Mutational analysis of an antibody Fv against a CAP domain-containing protein

The target was a CAP domain-containing protein from Anaerolineae, with the sequence: MKEDLLILSNWNNTFWKLAASIALALSFFLLHWSWLPITSSLVVQASPALPLSAATLRVSSVVTVYLPLVIKTSSPEEELRLLINAERVSRGLAPLAFDMLLAQAAEAHSQDMIDRDFFDHINPDGLDPGDRLDDVGYVWSNFGETLGAGYTTPEAMLNGWLNSSGHRNILLSSNFTEIGLGYVIGGDYGYYWTAVFATP

The starting Fv had the following heavy-chain and light-chain sequences: VH: EVQLVESGGGLVQPGGSLRLSCAASGYTFTDYDINWVRQAPGKGLEWVGWIDPRYGLTTYAADFKRRFTFSLDTSKSTAYLQMNSLRAEDTAVYYCAKDSGGYWDSESALDVWGQGTLVTVSS VL: DIQMTQSPSSLSASVGDRVTITCSASQDSFKYLNWYQQKPGKAPKVLIYFADKLESGVPSRFSGSGSGTDFTLTISSLQPEDFATYYCQQKYGGLSTFGQGTKVEIK

Predicted starting complex, target first:
């Protein structure tokens, strides 16, 4: 069965000319706590935290009824999404929803920039962000991408993007409803960020 | 070759209004933010805010959000600062300044300034 | 709002002296801090951007250092034309804040 997907793109020269921002920054991870409720004599063993690269806190079912364990995990990617959304909300814009496929494309691109030693929206195979969204199976009507290298914390990355007209206009665009982020340590700049913005 | 020229300053009574102009030349006006900075006599620099000429996005320092408004005429490569409900403490030299950061560049500073225009708020 | 504290507020120095001016910020802006020189009756002129990058045409006796919240402007050998007021400017979250200024006077 052939998919009758009409891939509609609002081509804008601005999006195709996205340039990398170069800055030096130290890497930083934020870890948060989560706890399990203690509302009855049930001891609930926490499942692994949902897709955050964060510390896990184990609840042993052999221990008596001491305390709710709160496992709060916050990856650098999730922290950056929250900071971007705080900025958007402060300006009356709708927050961007997390999307796993956008995050997969974003992380893969950050890793690729490290592995093949480049910093560009177009990879060495000539593929742009839209091609990479197609490859992960995200059906889009609009997309944008911002990159950063050498920024060690979510706050530093956001500050770098907001201090650049082009990057902040992508971050603050009403044309996108979803976001995925990829933060990878390595490469010549030490720390790589990709944010992919899209609307289905 | 890159120049910014402020105009429109003068004497105004408290509670009055005044519109300042910043005429830009020698570069592509829509590629760089325009900042407004003021300096009261004998005092330091105070940032008022900026406008992004490509998108019209504005940001103001908290003290000015309610009384000051930025606008543009891109056909004239000119930025405007509308000042309302003026007070004696608004007496200052007002500068416009170009940010050196191109569309994608965050590592930037205010590289070109006008010579300033004096606003005096007095009875 | 971000608060910037420049130190000292003024200093007296002789030609040939090494001069150091500091800025401290209430918020960590990484390296988004610039330095400006202003002479009486003139608009400010940028010297250093992004904490430590020398603006084109600025003499190499000027240098900047620091990151995070604490930054330094150094003039390695003060010249007659360097007697001026110096300002730092922090860029944080799309906002800017100037320090209160440091006046460098002839001794």
């Amino acid at each position: 069965m052939k998919e009758d997907l009409l891939i509609l793109s609002n081509w804008n020269n601005t999006f195709w000319k996205l340039a990398a921002s170069i800055a030096l920054a130290l890497s930083f991870f934020l870890l948060h706590w989560s706890w399990l409720p203690i509302t009855s004599s049930l001891v609930v063993q926490a499942s692994p935290a949902l897709p955050l690269s964060a510390a896990t806190l184990r609840v042993s079912s052999v221990v008596t009824v001491y305390l709710p364990l709160v496992i709060k995990t916050s990856s650098p990617e999730e922290e950056l999404r929250l900071l971007i959304n705080a900025e958007r909300v402060s300006r009356g814009l709708a927050p961007l929803a997390f999307d796993m496929l956008l995050a997969q494309a974003a992380e893969a691109h950050s890793q690729d920039m490290i592995d093949r030693d480049f910093f560009d929206h177009i990879n060495p195979d000539g593929l742009d962000p839209g091609d990479r969204l197609d490859d992960v199976g995200y059906v889009w009507s609009n997309f944008g991408e911002t990159l950063g290298a050498g920024y060690t914390t979510p706050e530093a990355m956001l500050n770098g993007w907001l201090n650049s007209s082009g990057h902040r206009n992508i971050l603050l665009s009403s044309n996108f409803t979803e976001i995925g982020l990829g933060y990878v340590i390595g490469g010549d700049y030490g720390y790589y960020w990709t944010a992919v913005f899209a609307t289905p | 070759e890159v120049q910014l020229v402020e105009s429109g300053g003068g004497l105004v009574q408290p509670g009055g209004s005044l519109r300042l102009s910043c005429a830009a030349s020698g570069y592509t006006f829509t590629d760089y933010d325009i900042n407004w900075v003021r300096q009261a006599p004998g005092k330091g620099l105070e940032w008022v805010g900026w406008i992004d000429p490509r998108y019209g996005l504005t940001t103001y320092a908290a003290d000015f959000k309610r009384r000051f408004t930025f606008s543009l005429d891109t056909s004239k490569s000119t930025a405007y600062l509308q000042m309302n409900s003026l007070r004696a403490e608004d007496t200052a030299v007002y500068y416009c300044a170009k940010d050196s950061g191109g569309y994608w560049d965050s590592e930037s500073a205010l590289d070109v300034w006008g010579q300033g225009t004096l606003v005096t708020v007095s009875s | 709002d971000i608060q910037m504290t420049q130190s000292p507020s003024s200093l007296s120095a002789s030609v040939g002296d090494r001069v150091t001016i500091t800025c401290s910020a209430s918020q960590d802006s990484f390296k988004y801090l610039n330095w400006y020189q202003q002479k009486p009756g003139k608009a400010p002129k940028v010297l250093i951007y992004f904490a430590d990058k020398l603006e084109s045409g600025v003499p190499s006796r000027f240098s900047g250092s620091g990151s995070g919240t604490d930054f330094t402007l150094t003039i390695s050998s003060l010249q007659p034309e360097d007697f001026a007021t110096y300002y730092c400017q922090q860029k944080y979250g799309g906002l800017s804040t100037f320090g209160q200024g440091t006046k460098v006077e002839i001794k």

The site centred on a largely helical stretch of the target from Asn159 to Asn169. The heavy chain mainly faced Ser164 to Asn169, while the light chain met Asn159 to Asn163 and the loop residue Tyr151. Residues are numbered sequentially along each chain, not by an antibody scheme. All structures and binding effects described here were computed, not measured.

The first trial made heavy-chain p.Asp33Asn in CDR-H1, where the aspartate formed a salt bridge with target Arg168. The mutation severely compromised predicted affinity relative to the starting design, which remained the incumbent, or best design so far. No reliable complex emerged, probably because a neutral amide could not replace the charge paired with the arginine.

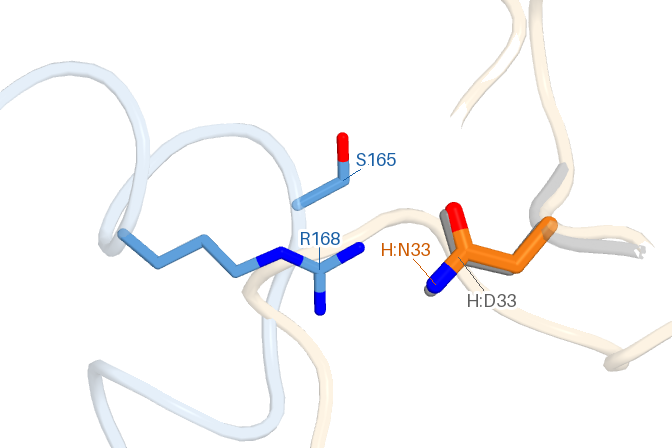
Heavy-chain p.Asp33Asn is overlaid on the incumbent's pose, with the old side chain gray, the new one orange, and target Ser165 and Arg168 blue. Each close-up shows one of several predicted models, with close polar atoms joined by dashes; the text goes by what most predictions agree on, which may be fewer bonds.

Heavy-chain p.Ser106Lys changed a CDR-H3 serine lying against target Gly160, Asn163 and Ser164. With it, the binder was predicted to hold the target far less firmly. The variant could not be placed with confidence, suggesting that a long, charged side chain fitted poorly so close to the helix.

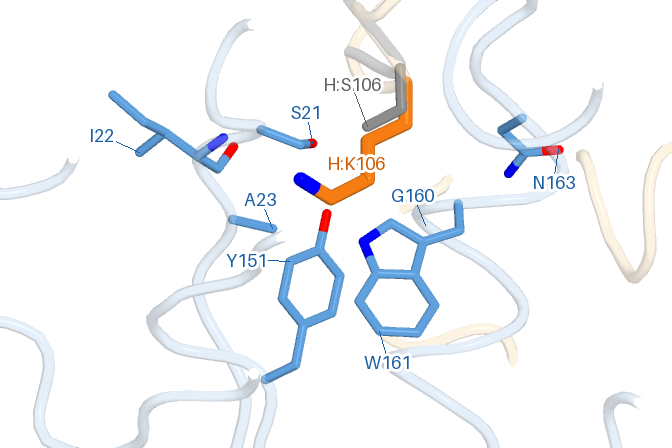
Heavy-chain p.Ser106Lys is overlaid on the incumbent's pose near target Tyr151, Gly160, Trp161 and Asn163.

The third trial combined heavy-chain p.Asp52Gly with light-chain p.Gly94Pro. The CDR-H2 aspartate had hydrogen-bonded to target Ser165 and paired with Arg168, while the CDR-L3 glycine grazed target Asn159, Leu162 and Asn163. The modelled complex bound much less tightly than the incumbent, and its geometry was uncertain. The lost charge, a stiffened loop or both could have been responsible.

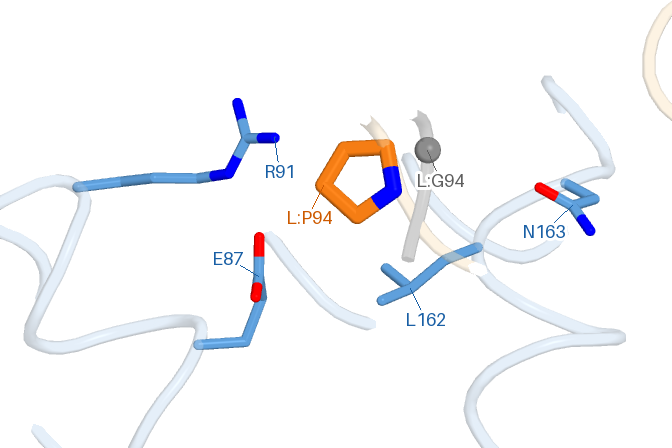
Light-chain p.Gly94Pro is overlaid on the incumbent's pose near target Glu87, Arg91, Leu162 and Asn163.

Light-chain p.Gly94Asp altered that lightly contacting glycine alone. Against the incumbent, its predicted binding was far worse. No dependable pose was found, perhaps because the loop needed the small size or backbone freedom of glycine.

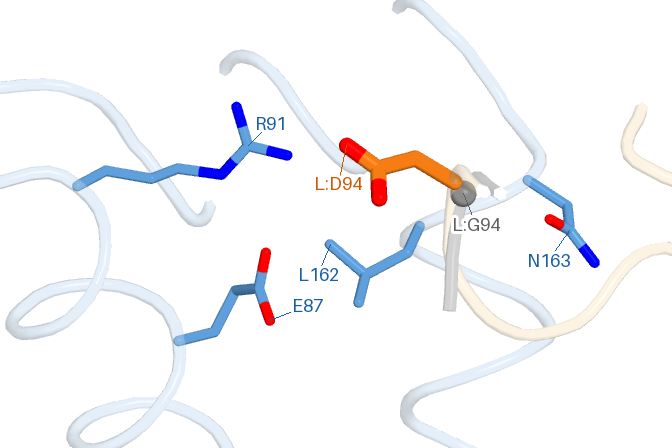
Light-chain p.Gly94Asp is overlaid on the incumbent's pose near target Glu87, Arg91, Leu162 and Asn163.

Light-chain p.Gly93Asn replaced the neighbouring glycine, whose backbone hydrogen-bonded to target Asn159. It yielded a much tighter predicted binder, which became the incumbent. In a shifted pose, the asparagine kept that bond, added another to the backbone of Asn159 and rested against target Leu162. The light-chain Gly94 backbone also gained a bond to target Asn163. The amide probably helped anchor CDR-L3 along the helix.

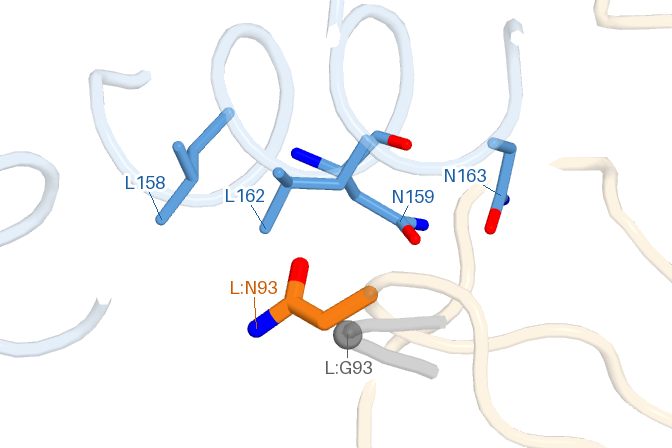
Light-chain p.Gly93Asn is shown with target Leu158, Asn159, Leu162 and Asn163.

Heavy-chain p.Ser106Pro removed a serine that now hydrogen-bonded to target Glu3 and lay against Asn163 and Ser164. Computed affinity was greatly reduced, and no trustworthy structure resulted. Proline lacks a hydroxyl and constrains the backbone, so this result, like that for lysine, suggested a preference for a small polar residue.

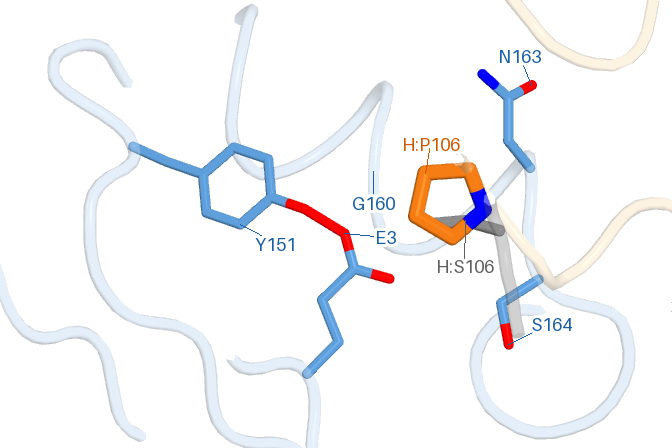
Heavy-chain p.Ser106Pro is overlaid on the incumbent's pose near target Glu3, Asn163 and Ser164.

Heavy-chain p.Asp52His replaced a carboxylate that paired with target Arg168 and, in this incumbent, hydrogen-bonded to both Ser165 and Asn169. The binder was expected to hold the target much less firmly. Its contacts could not be established, but histidine, like glycine earlier, removed a negative charge that probably secured the arginine.

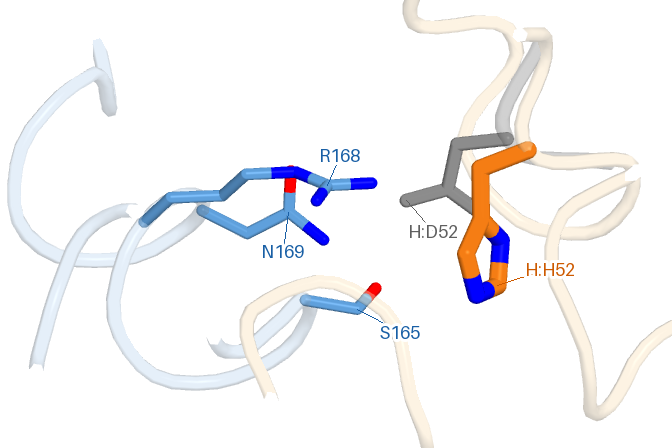
Heavy-chain p.Asp52His is overlaid on the incumbent's pose near target Ser165, Arg168 and Asn169.

The eighth trial made heavy-chain p.Tyr55Thr in CDR-H2, where the tyrosine leaned on target Asn169. The modelled complex bound more tightly than the incumbent, and the mutation was kept. Threonine scarcely reached Asn169, but heavy-chain Tyr103 gained hydrogen bonds to that residue and to target Ser165, while heavy-chain Asp52 lost its bond to Ser165. Removing the ring may have let CDR-H3 settle closer.

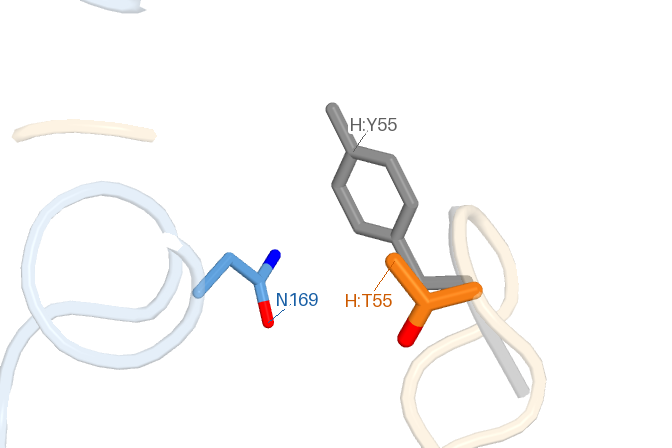
Heavy-chain p.Tyr55Thr is shown with target Asn169.

Heavy-chain p.Asp33Ser again changed the CDR-H1 partner of target Arg168. Predicted binding was far worse than the incumbent's, and the pose was unresolved. Two neutral polar replacements had now fared alike, implying that the charge itself mattered.

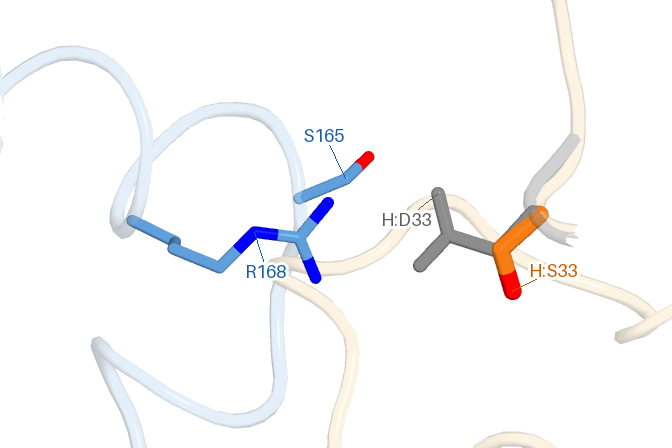
Heavy-chain p.Asp33Ser is overlaid on the incumbent's pose near target Ser165 and Arg168.

Light-chain p.Tyr32Val replaced a CDR-L1 tyrosine that hydrogen-bonded to target Glu3 and Tyr151 and covered Asn159, Gly160 and Asn163. It yielded a binder of about equal predicted affinity and was not retained. Valine only brushed Asn159 and Asn163, but the pose shifted, bringing heavy-chain Ser106 against target Gly160 and light-chain Phe30 against target Glu155 and Ala156. These gains may have offset the losses.

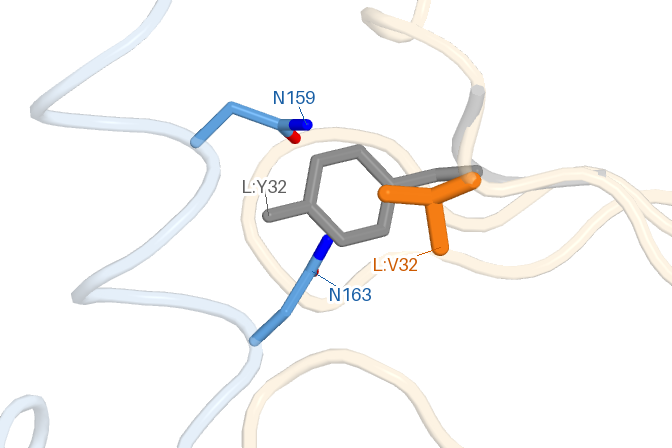
Light-chain p.Tyr32Val is shown with target Asn159 and Asn163, the incumbent being overlaid on the new pose.

Light-chain p.Tyr92Met changed a CDR-L3 residue in marginal contact with target Asn159 and Asn163. Predicted affinity fell sharply. The pose moved, with methionine meeting Asn159 and light-chain Phe30 meeting target Ala156, while light-chain Tyr32 lost its packing against Asn163. These contacts did not explain so large a loss.

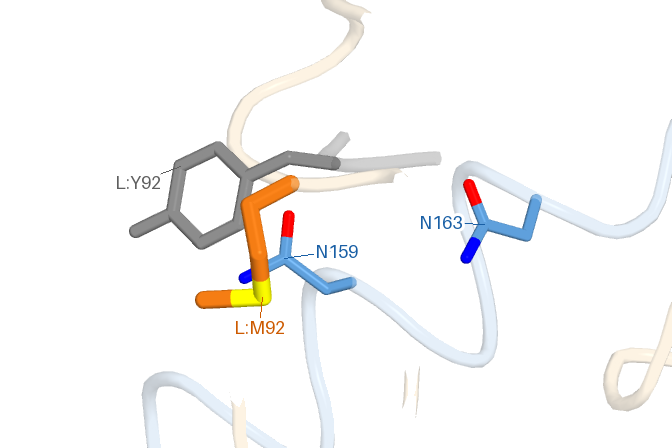
Light-chain p.Tyr92Met is shown with target Asn159 and Asn163.

The twelfth trial paired heavy-chain p.Asp33Glu and p.Leu57Ile, at residues that engaged target Arg168 through a salt bridge and through packing, respectively. The binder was predicted to hold the target less firmly. Glutamate kept the bridge, but isoleucine left the arginine and only skimmed target Asn169. Heavy-chain Asp52 lost its own salt bridge, and heavy-chain Thr59 its hydrogen bond to target Arg91. Either mutation could have disturbed the fit around the arginine.

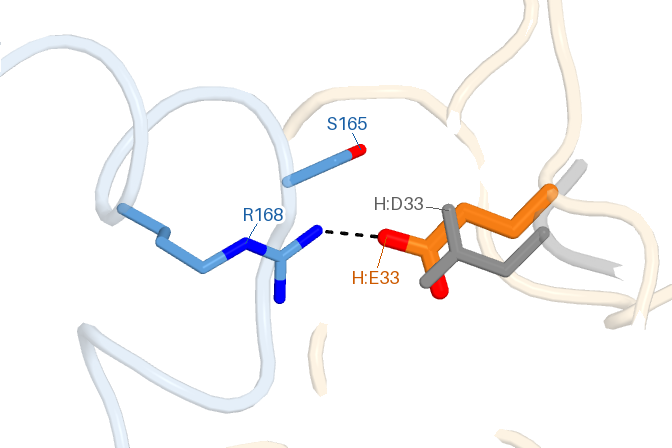
Heavy-chain p.Asp33Glu is shown with target Ser165 and Arg168.

Light-chain p.Lys91Ser shortened a CDR-L3 residue that lay against target Asn163 and bonded to it through the backbone. The modelled complex bound far less tightly than the incumbent and had no well-defined arrangement. The long lysine side chain may have supplied packing or loop support that serine could not.

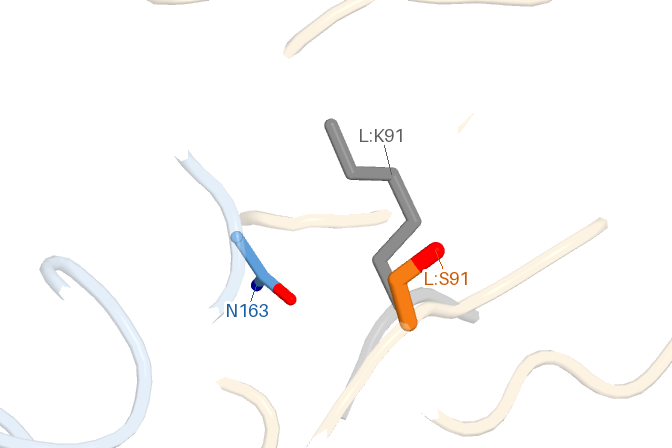
Light-chain p.Lys91Ser is overlaid on the incumbent's pose near target Asn163.

Heavy-chain p.Tyr103Glu was tested with light-chain p.Phe30Asp. The CDR-H3 tyrosine had made backbone hydrogen bonds to target Ser164, Ser165 and Gly166, rested on the latter two and bonded to Asn169, while the CDR-L1 phenylalanine touched target Met1 and Tyr151. Predicted binding was better than the incumbent's, and both mutations were kept. Glutamate preserved the Ser164 and Gly166 contacts, aspartate made only glancing ones, and heavy-chain Trp104 lost its backbone bond to Ser164. The contacts did not account for the gain, and neither mutation could be credited alone.

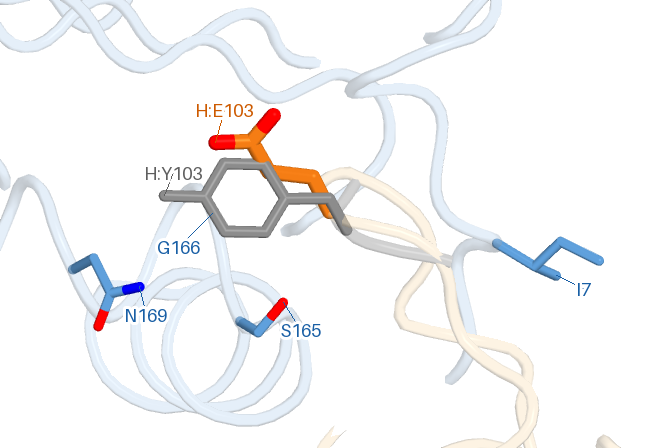
Heavy-chain p.Tyr103Glu is shown with target Ile7, Ser165, Gly166 and Asn169.

The best design carried heavy-chain p.Tyr55Thr and p.Tyr103Glu with light-chain p.Phe30Asp and p.Gly93Asn. Its interface was confidently modelled, and its predicted binding far exceeded that of the starting Fv. Its sequences were: VH: EVQLVESGGGLVQPGGSLRLSCAASGYTFTDYDINWVRQAPGKGLEWVGWIDPRTGLTTYAADFKRRFTFSLDTSKSTAYLQMNSLRAEDTAVYYCAKDSGGEWDSESALDVWGQGTLVTVSS VL: DIQMTQSPSSLSASVGDRVTITCSASQDSDKYLNWYQQKPGKAPKVLIYFADKLESGVPSRFSGSGSGTDFTLTISSLQPEDFATYYCQQKYNGLSTFGQGTKVEIK

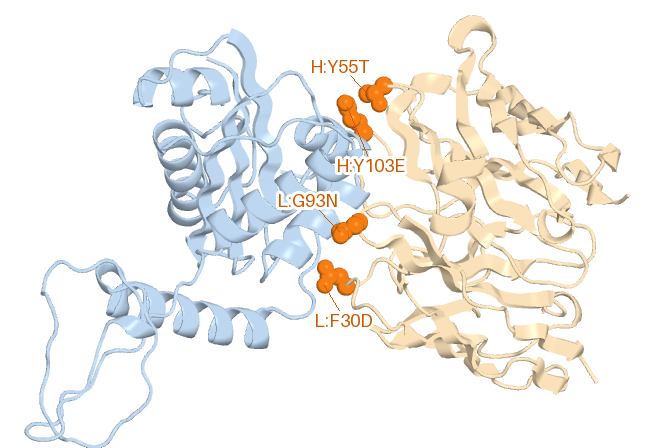
The final complex is shown with the target pale blue, the binder pale orange and the mutated side chains as orange spheres.

Overall, the predictions favoured a binder that held two parts of the site. At target Arg168, they favoured aspartates at heavy-chain positions 33 and 52, with heavy-chain Trp50 and Leu57 packed alongside. From target Asn159 to Asn163, they favoured asparagine at light-chain position 93, flanked by Lys91, Tyr92 and a flexible Gly94. Between these parts, heavy-chain residue 103 bonded through its backbone, Trp104 covered target Gly166, and position 106 suited a small polar serine.

Not every aromatic contact was needed, since threonine was preferred at heavy-chain position 55, valine was tolerated at light-chain position 32, and acidic residues at heavy-chain 103 and light-chain 30 were favoured when introduced together. The predictions argued against neutralising either partner of Arg168, placing lysine or proline at heavy-chain 106, and disturbing the residues around light-chain Asn93.